Interviewer: The target is cysteine dioxygenase from Psychroflexus.

Target sequence: MKQITSLNQLLEELPKCEGNDYVQIAKNMDISPEDLSAYAHFSDQTYTRNCIMRTQNFELLLLCWNKGQKTSIHSHDGEECWVYLAEGKLREKRFKESADSIEKIDDTKMSQSRLSYMNDHMGYHSLENIADDKSMSLHLYVSPIDECKVYDEEEKMFKDKNLKYYSYEGKILDN

Starting binder: MSILLTAEEVEALTREEFAEYMRKRKEENAETIKKFGLTPAEALEFFFSSAEREQYLKYFVEQ

Computed backbone of the complex, before any changes:
Amino acid sequence: MKQITSLNQLLEELPKCEGNDYVQIAKNMDISPEDLSAYAHFSDQTYTRNCIMRTQNFELLLLCWNKGQKTSIHSHDGEECWVYLAEGKLREKRFKESADSIEKIDDTKMSQSRLSYMNDHMGYHSLENIADDKSMSLHLYVSPIDECKVYDEEEKMFKDKNLKYYSYEGKILDN
Amino acid sequence: MSILLTAEEVEALTREEFAEYMRKRKEENAETIKKFGLTPAEALEFFFSSAEREQYLKYFVEQ
């Protein structure tokens, strides 16, 4: 598969994907940040989840991060997620749950155009924007997720959380 | 339910213990590896931690 160099090209190819096709798409992305501008909605309160396209088989999200914004430690609802860093710099920490504690098993930095993969057999993870400014990452879920488990630091246990979009197909939602 | 080890625990495994650990980690991901048609190098890159990859290279590649 040749390079995927525009968002329009990505959106044309994703609905055709089965199995290995998702990996080939993910590995061949080289999409400029400017191409994502219609979906790039930032919030001072927290990082945002901006749905670009959702089908029964996949969802493609743009996550937008102001400086220092981060996720909780979380699961992926038994599904697979490919993460492509379109702009900026993210730090990914991975964790396992032990008897009464949570333990870090990995701590890596993602630079622009790097690809990462996550499923629940690889533990839980958190992402943090460590750039001096904004970051943007594309998240391809194979299949969509609507909830996950999130670690509550105060209660020291995982809780179910319903996932919400900040925007959908370019429109900011009234959540 | 997870068999995952910390970096320190991975580093402490003997070669034989590490081989068995990696076999189990590979088994957990076998369906996904097959679904996505991953090469062994791709599976090592995407499905394993930094510590697991480093120890694999040390024990089975760089000798």
């Amino acid at each position: 598969m040749k390079q995927i160099t525009s968002l329009n090209q990505l959106l044309e190819e994703l609905p055709k994907c089965e199995g290995n096709d998702y990996v080939q798409i993910a590995k061949n992305m080289d999409i400029s940040p400017e191409d994502l501008s219609a979906y790039a909605h930032f919030s001072d309160q927290t990082y945002t989840r901006n749905c670009i396209m959702r089908t029964q088989n996949f969802e493609l999200l743009l996550l937008c991060w102001n400086k220092g914004q981060k996720t909780s430690i979380h699961s992926h609802d038994g599904e697979e997620c490919w993460v492509y860093l379109a702009e900026g710099k993210l730090r990914e920490k991975r964790f396992k749950e032990s008897a009464d504690s949570i333990e870090k098993i990995d701590d890596t930095k993602m630079s622009q155009s790097r690809l990462s993969y996550m499923n629940d057999h690889m533990g839980y993870h958190s992402l943090e924007n460590i750039a001096d400014d904004k970051s943007m990452s594309l998240h391809l879920y194979v299949s969509p997720i609507d909830e996950c488990k999130v670690y509550d630091e105060e209660e020291k246990m995982f809780k179910d959380k319903n996932l919400k979009y900040y925007s959908y197909e370019g429109k900011i939602l009234d959540n | 339910m997870s068999i995952l080890l910390t970096a320190e625990e991975v580093e402490a495994l003997t070669r034989e213990e590490f081989a068995e650990y990696m076999r189990k980690r590979k088994e957990e991901n076998a369906e996904t590896i097959k679904k996505f048609g991953l090469t062994p190098a791709e599976a090592l890159e995407f499905f394993f931690s930094s510590a697991e990859r480093e120890q694999y290279l040390k024990y089975f590649v760089e000798q």

Designer: All structures and binding effects here are computed rather than measured, so they may be mistaken.

Interviewer: The first variant makes the swaps A7P and L38M. Binder A7 grazes target I105, and L38, in a loop, rests on target V23. What happens?

Designer: It ranks higher and becomes the running best. P7 settles against I105, and M38 reaches target W82 as well as V23. Binder K35 loses its salt bridge to target E80, but broader nonpolar contact may outweigh that.

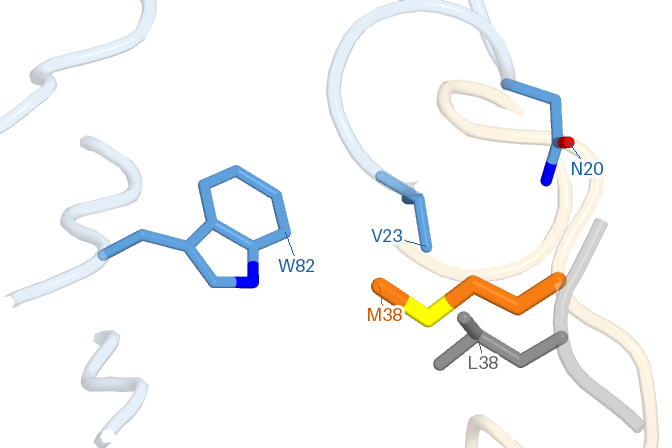
L38M beside target N20, V23 and W82, with the old side chain gray, the new one orange and target residues blue. Here and below, any dashes link polar atoms that lie close in one sampled model; the text follows the consensus of the predictions, so the two can differ.

Interviewer: What about R25N and K35Y, in the second helix? R25 brushes target H121, and K35 lies loosely by target G19, E79, E80 and V142.

Designer: The pair is expected to hurt, so it is dropped. N25 has no lasting contact, while Y35 lies against G19 and hydrogen-bonds to its backbone. Binder F36 loses a backbone bond to target N20, and removing a positive charge near two glutamates may also cost something.

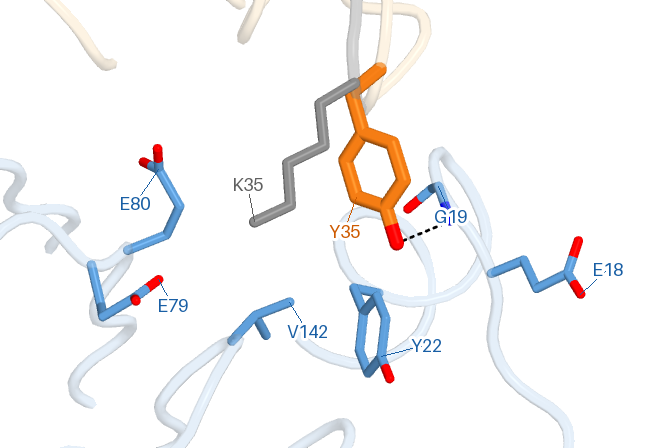
K35Y with target G19, E79, E80 and V142.

Interviewer: Take E27A, T32S and F47I. Binder E27 has no stable partner, T32 hydrogen-bonds to target E80, and F47 leans on target Y117.

Designer: This variant is predicted to bind more tightly, and all three swaps join the running best. A27 stays clear of the target, S32 bonds to both E80 and Y117, and I47 covers Y117 and target M122. The K35 salt bridge returns too. The smaller side chains may fit more snugly around Y117, though no single swap can take the credit.

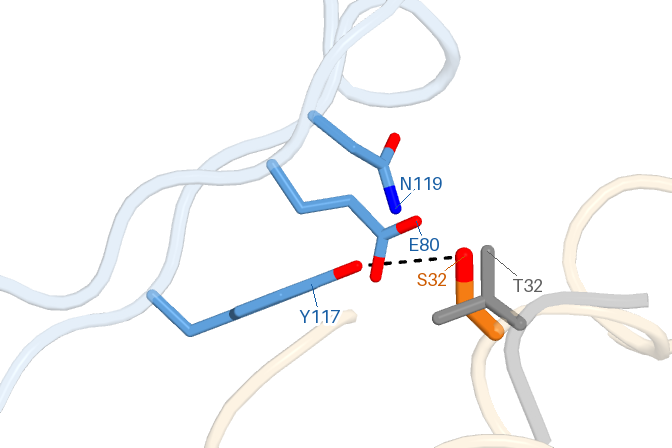
T32S with target E80, Y117 and N119.

Interviewer: How do L4N, E28Y and S49K fare? L4 bonds through its backbone to target K96 and nestles among K96, I105 and M122. E28 touches target H121, and S49 target D106.

Designer: They rank far lower and are discarded. Y28 and K49 keep the same partners. N4 retains the backbone bond and I105, and bonds to the H121 backbone, but stops packing against K96 and M122. Binder I47 also loses M122. A polar amide is probably a poor substitute for leucine on this greasy patch.

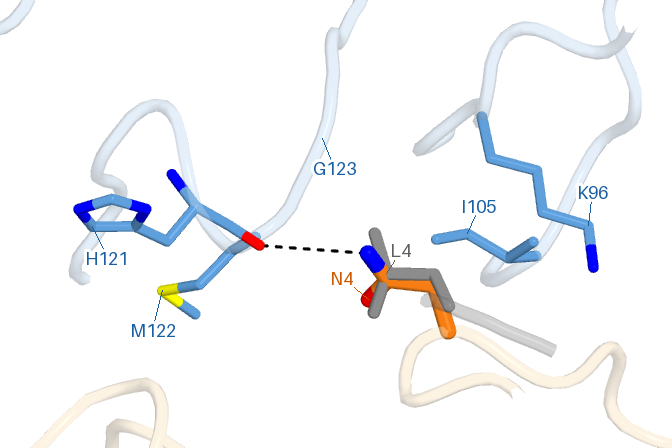
L4N with target K96, I105, H121 and M122.

Interviewer: Consider K35R, F46Y and I47L. K35 pairs with target E80, F46 lies across target K27, W82, L115 and Y117, and I47 meets Y117 and M122.

Designer: The ranking is essentially unchanged, and the running best stays. R35 keeps the salt bridge and adds packing and a hydrogen bond at target V142. Y46 gives up K27, and L47 gives up M122. These conservative swaps may simply offset one another.

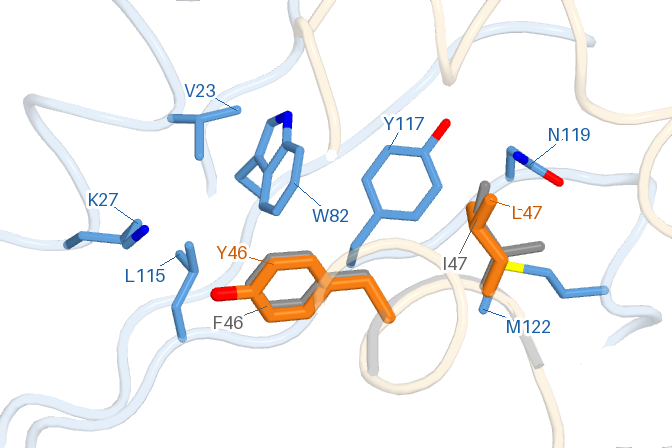
F46Y and I47L with target K27, W82, L115, Y117 and M122.

Interviewer: And L5E, F36W and S50H? L5 skims target K96 and I105. F36 sits among target Y22, E80, W82, Y117 and V142, its backbone bonded to N20. S50 holds target D106 through both backbone and side chain.

Designer: Predicted binding is weaker, so none is kept. E5 gains a salt bridge to K96, and W36 keeps the same neighbors while adding a hydrogen bond to E80. H50, however, holds D106 by the backbone alone. Losing the serine hydroxyl may matter, or tryptophan may be too bulky.

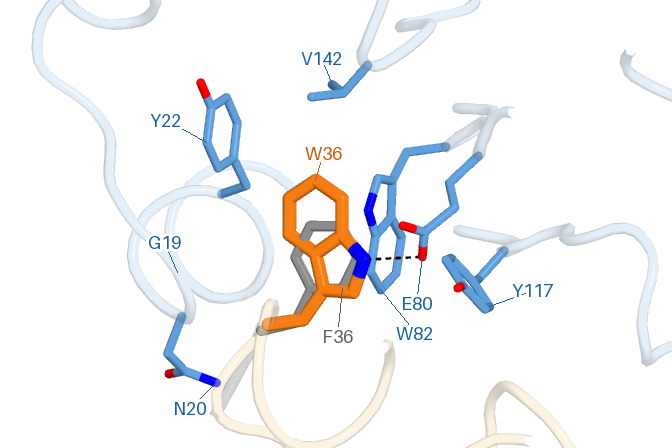
F36W with target N20, Y22, E80, W82, Y117 and V142.

Interviewer: Suppose S50H comes with K35F and F36S. That replaces the serine on target D106, the lysine paired with E80, and the ring between Y22, W82 and Y117.

Designer: That ranks lower and is set aside. F35 and S36 make only glancing contacts, and H50 again lacks the side-chain bond. Binder S32 also lets go of Y117, and G37 of target N20. Serine presumably leaves the aromatic pocket underfilled, while phenylalanine cannot replace lysine's charge.

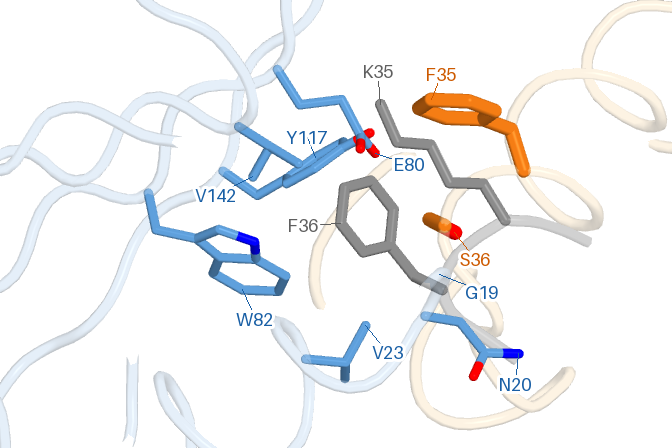
F36S and K35F with target N20, E80, W82 and Y117.

Interviewer: What do L4A, E28R and F36Y do? L4 covers target K96, I105 and M122, E28 rests on H121, and F36 fills that pocket.

Designer: They are expected to hurt, and the running best stands. A4 keeps only its backbone bond, and R28 stays on H121. Y36 hydrogen-bonds to target E80 and picks up V23, but loses V142 and the backbone bonds to N20. Alanine seems too small for its patch, and tyrosine's hydroxyl may shift the ring.

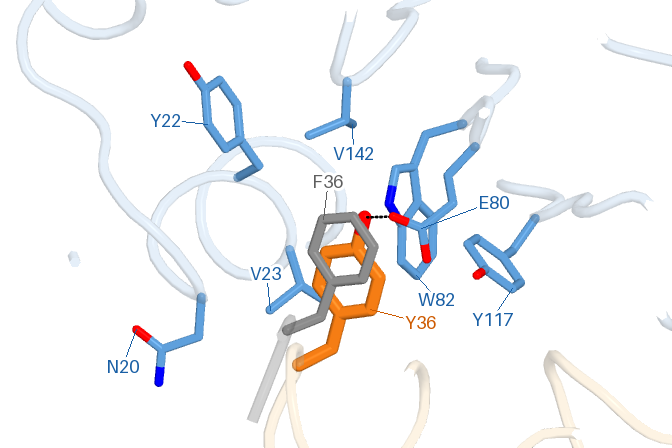
F36Y with target N20, Y22, V23, E80 and V142.

Interviewer: From those same contacts, what if F36Y is combined with L4F and E28I?

Designer: This also ranks lower and is not kept. F4 spreads further, onto target H121 and G123, but I28 hardly reaches H121, and binder R25 ends up near the like-charged target R94. Y36 again loses N20 and V142. That repeat makes the tyrosine a suspect, although neither variant tests it alone.

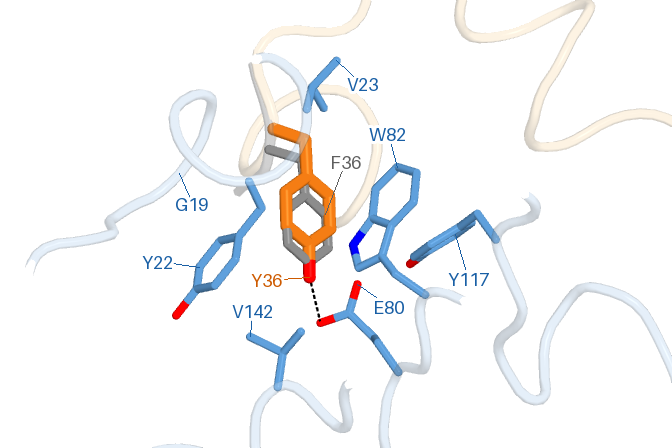
F36Y with target Y22, E80, W82 and Y117.

Interviewer: Now M38S and S50D. M38 lies on target W82 and Y117, and S50 bonds twice to target D106.

Designer: The variant is predicted to bind more weakly and is dropped. S38 makes no lasting contact, and nearby F36 loses target N20 and Y22. D50 keeps its backbone bond but puts a negative charge beside D106. Lost packing and repulsion are both plausible causes.

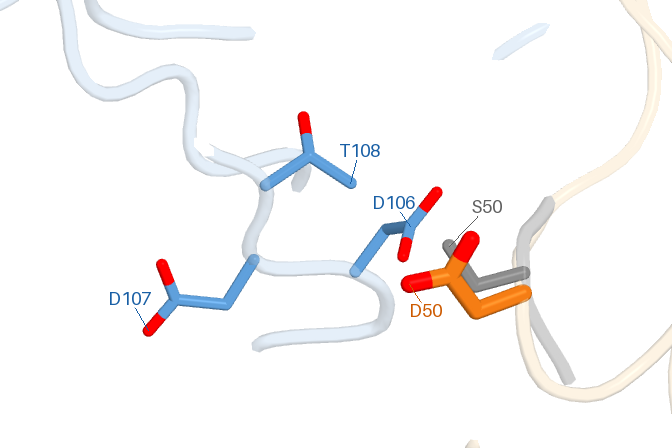
S50D with target D106, D107 and T108.

Interviewer: How about E9M, N29K and G37A? E9 forms a salt bridge with target K96, N29 hydrogen-bonds to target N119, and the G37 backbone bonds to N20.

Designer: The ranking falls sharply, and the binder adopts a different pose, so the swaps are rejected. M9 has no steady partner, K29 pairs with target D77 and E79, and the A37 backbone bonds to E80. The lysine may be drawn to that acidic loop, or the binder's own loop may need glycine's flexibility.

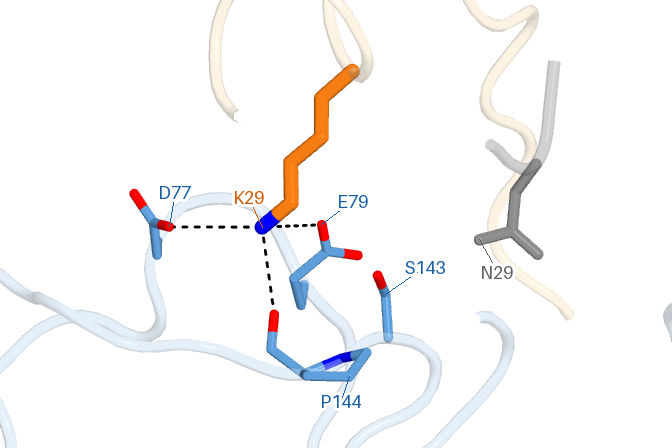
N29K with target D77, E79 and P144, the old binder superimposed on the new pose.

Interviewer: Take E9K, E28S and E42V. E9 pairs with target K96, E28 touches target H121, and E42 pairs with target K27.

Designer: They are expected to help, and this becomes the running best. K9 has no stable contact and V42 only brushes V23 and K27, so neither old salt bridge seems essential. Binder E45 takes over at K27, and the S28 backbone bonds to H121. K35 trades its salt bridge for packing on E80 and a bond to the V142 backbone. A small residue at 28 may let the helix sit closer, but the contacts don't clearly explain the gain.

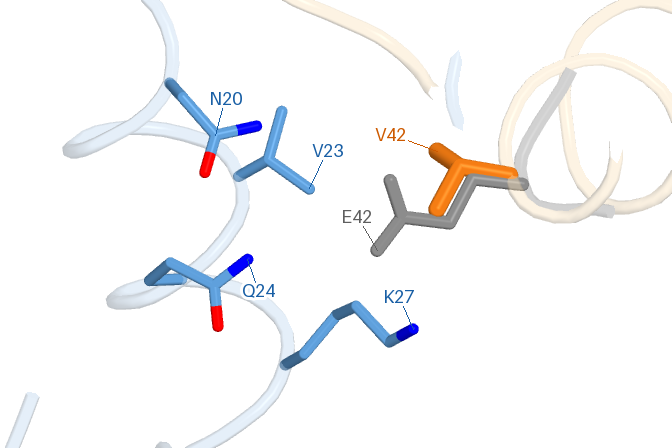
E42V with target V23, Q24 and K27.

Interviewer: What of S32N, K35N and M38F? S32 now bonds to target E80, Y117 and N119. K35 meets E80 and V142, and M38 lies on W82 and Y117.

Designer: They rank much lower and are abandoned. No reliable pose emerges, so there are no new contacts to read. Perhaps the larger residues at 32 and 38 crowd Y117, while asparagine at 35 falls short of its partners.

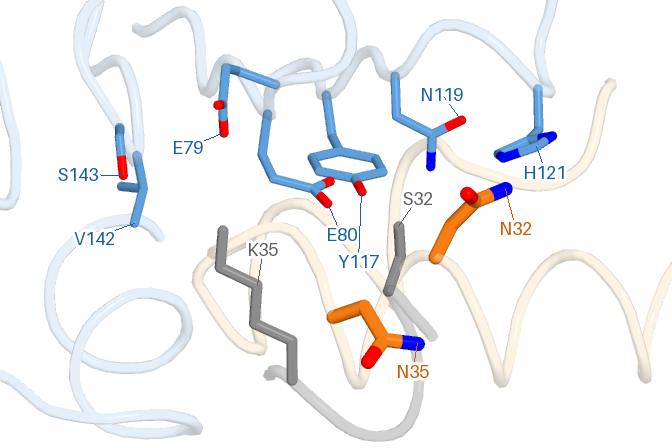
S32N and K35N, overlaid on the earlier design's pose, with target E80, Y117, N119 and V142.

Interviewer: And L5I, G37I and F48T? L5 grazes target I105, G37 bonds to N20, and F48 just reaches target R94.

Designer: Predicted binding is far weaker, with no trustworthy placement, so the running best holds. Both variants that replace G37 lose the original pose, which suggests this loop needs a backbone shape that suits glycine. Both carry other swaps, though.

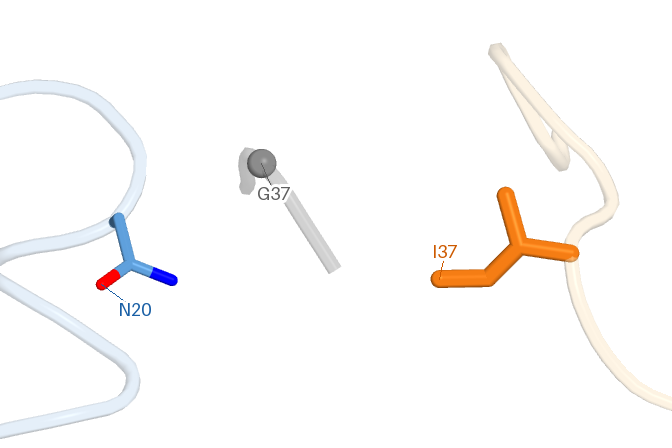
G37I, overlaid on the earlier design's pose, beside target N20.

Interviewer: Consider L4Y, L5M and N29R. L4 sits on target K96, I105 and M122, L5 brushes I105, and N29 bonds to N119.

Designer: These are expected to hurt badly and are left behind. Y4 keeps its backbone bond, I105 and M122, while M5 stays peripheral. R29 finds no steady partner, and binder S28 loses H121 while S32 loses E80 and Y117. A long side chain at 29 may unseat this stretch of helix.

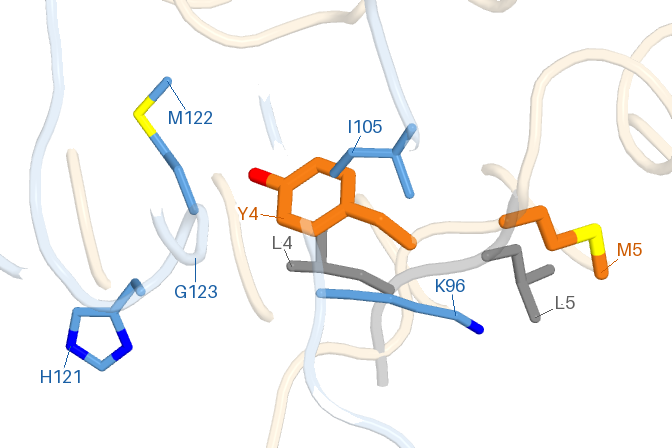
L4Y and L5M with target K96, I105 and M122.

Interviewer: What if N29R comes with V42I and S50K? N29 holds target N119, V42 skims V23 and K27, and S50 holds D106.

Designer: The variant ranks far lower and is not adopted. Its pose is too uncertain to give contacts. All three variants with lysine or arginine at 29 fall steeply, which points toward the compact asparagine, though losing S50 may contribute here.

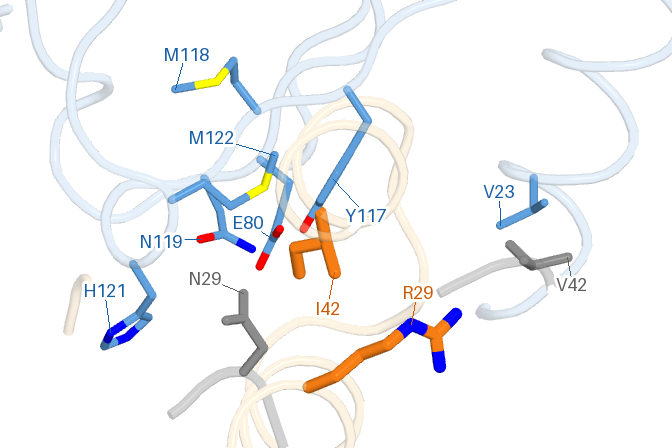
N29R and V42I, overlaid on the earlier design's pose, with target V23, N119 and H121.

Interviewer: How do L4N and S32N do together? L4 covers target K96, I105 and M122, and S32 bonds to E80, Y117 and N119.

Designer: They are predicted to bind more weakly and are dropped. N4 again trades packing on K96 and M122 for a bond to the H121 backbone. N32 merely rests on E80, without serine's three hydrogen bonds. K35 regains its salt bridge, apparently too little to compensate.

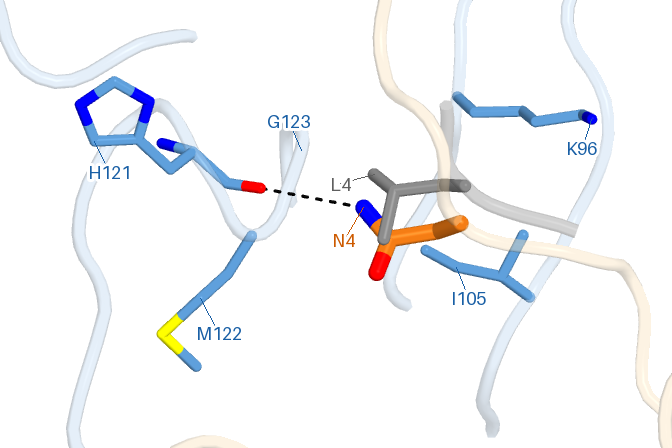
L4N with target K96, I105, H121 and M122.

Interviewer: Which design comes out best overall?

Designer: The one carrying A7P, E9K, E27A, E28S, T32S, L38M, E42V and F47I. It ranks far higher than the start, and its modelled interface is confident.

Final binder: MSILLTPEKVEALTREEFAEYMRKRKASNAESIKKFGMTPAVALEFIFSSAEREQYLKYFVEQ

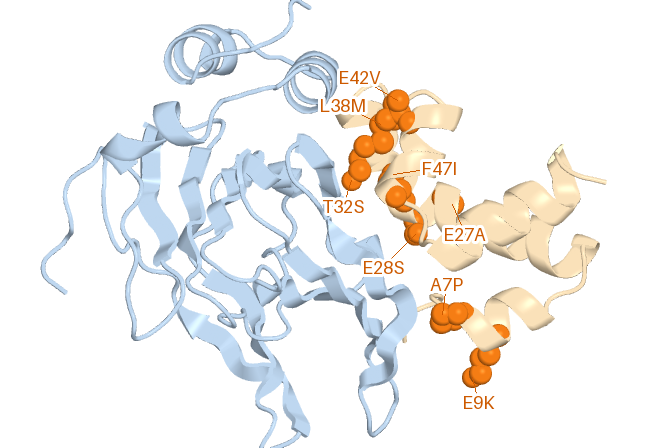
The whole final complex, with the target pale blue, the binder pale orange and side chains that differ from the start as orange spheres.

Interviewer: So what does this target want from a binder?

Designer: The predictions favor nonpolar cover around target W82 and Y117, from binder F36, M38, F46 and I47, with L4 and P7 on the patch around target I105. They favor compact polar residues for the hydrogen bonds: S28 at target H121, N29 at N119, S32 among E80, Y117 and N119, and S50 at D106. A long, positive side chain suits position 35, beside target E80, and glycine suits 37, beside N20.

They disfavor long, basic residues at 29, an acid at 50, shrinking 38, and replacing L4, F36 or G37. Extra salt bridges are no guarantee of improvement. Since every variant combines swaps, each single-position preference remains an inference.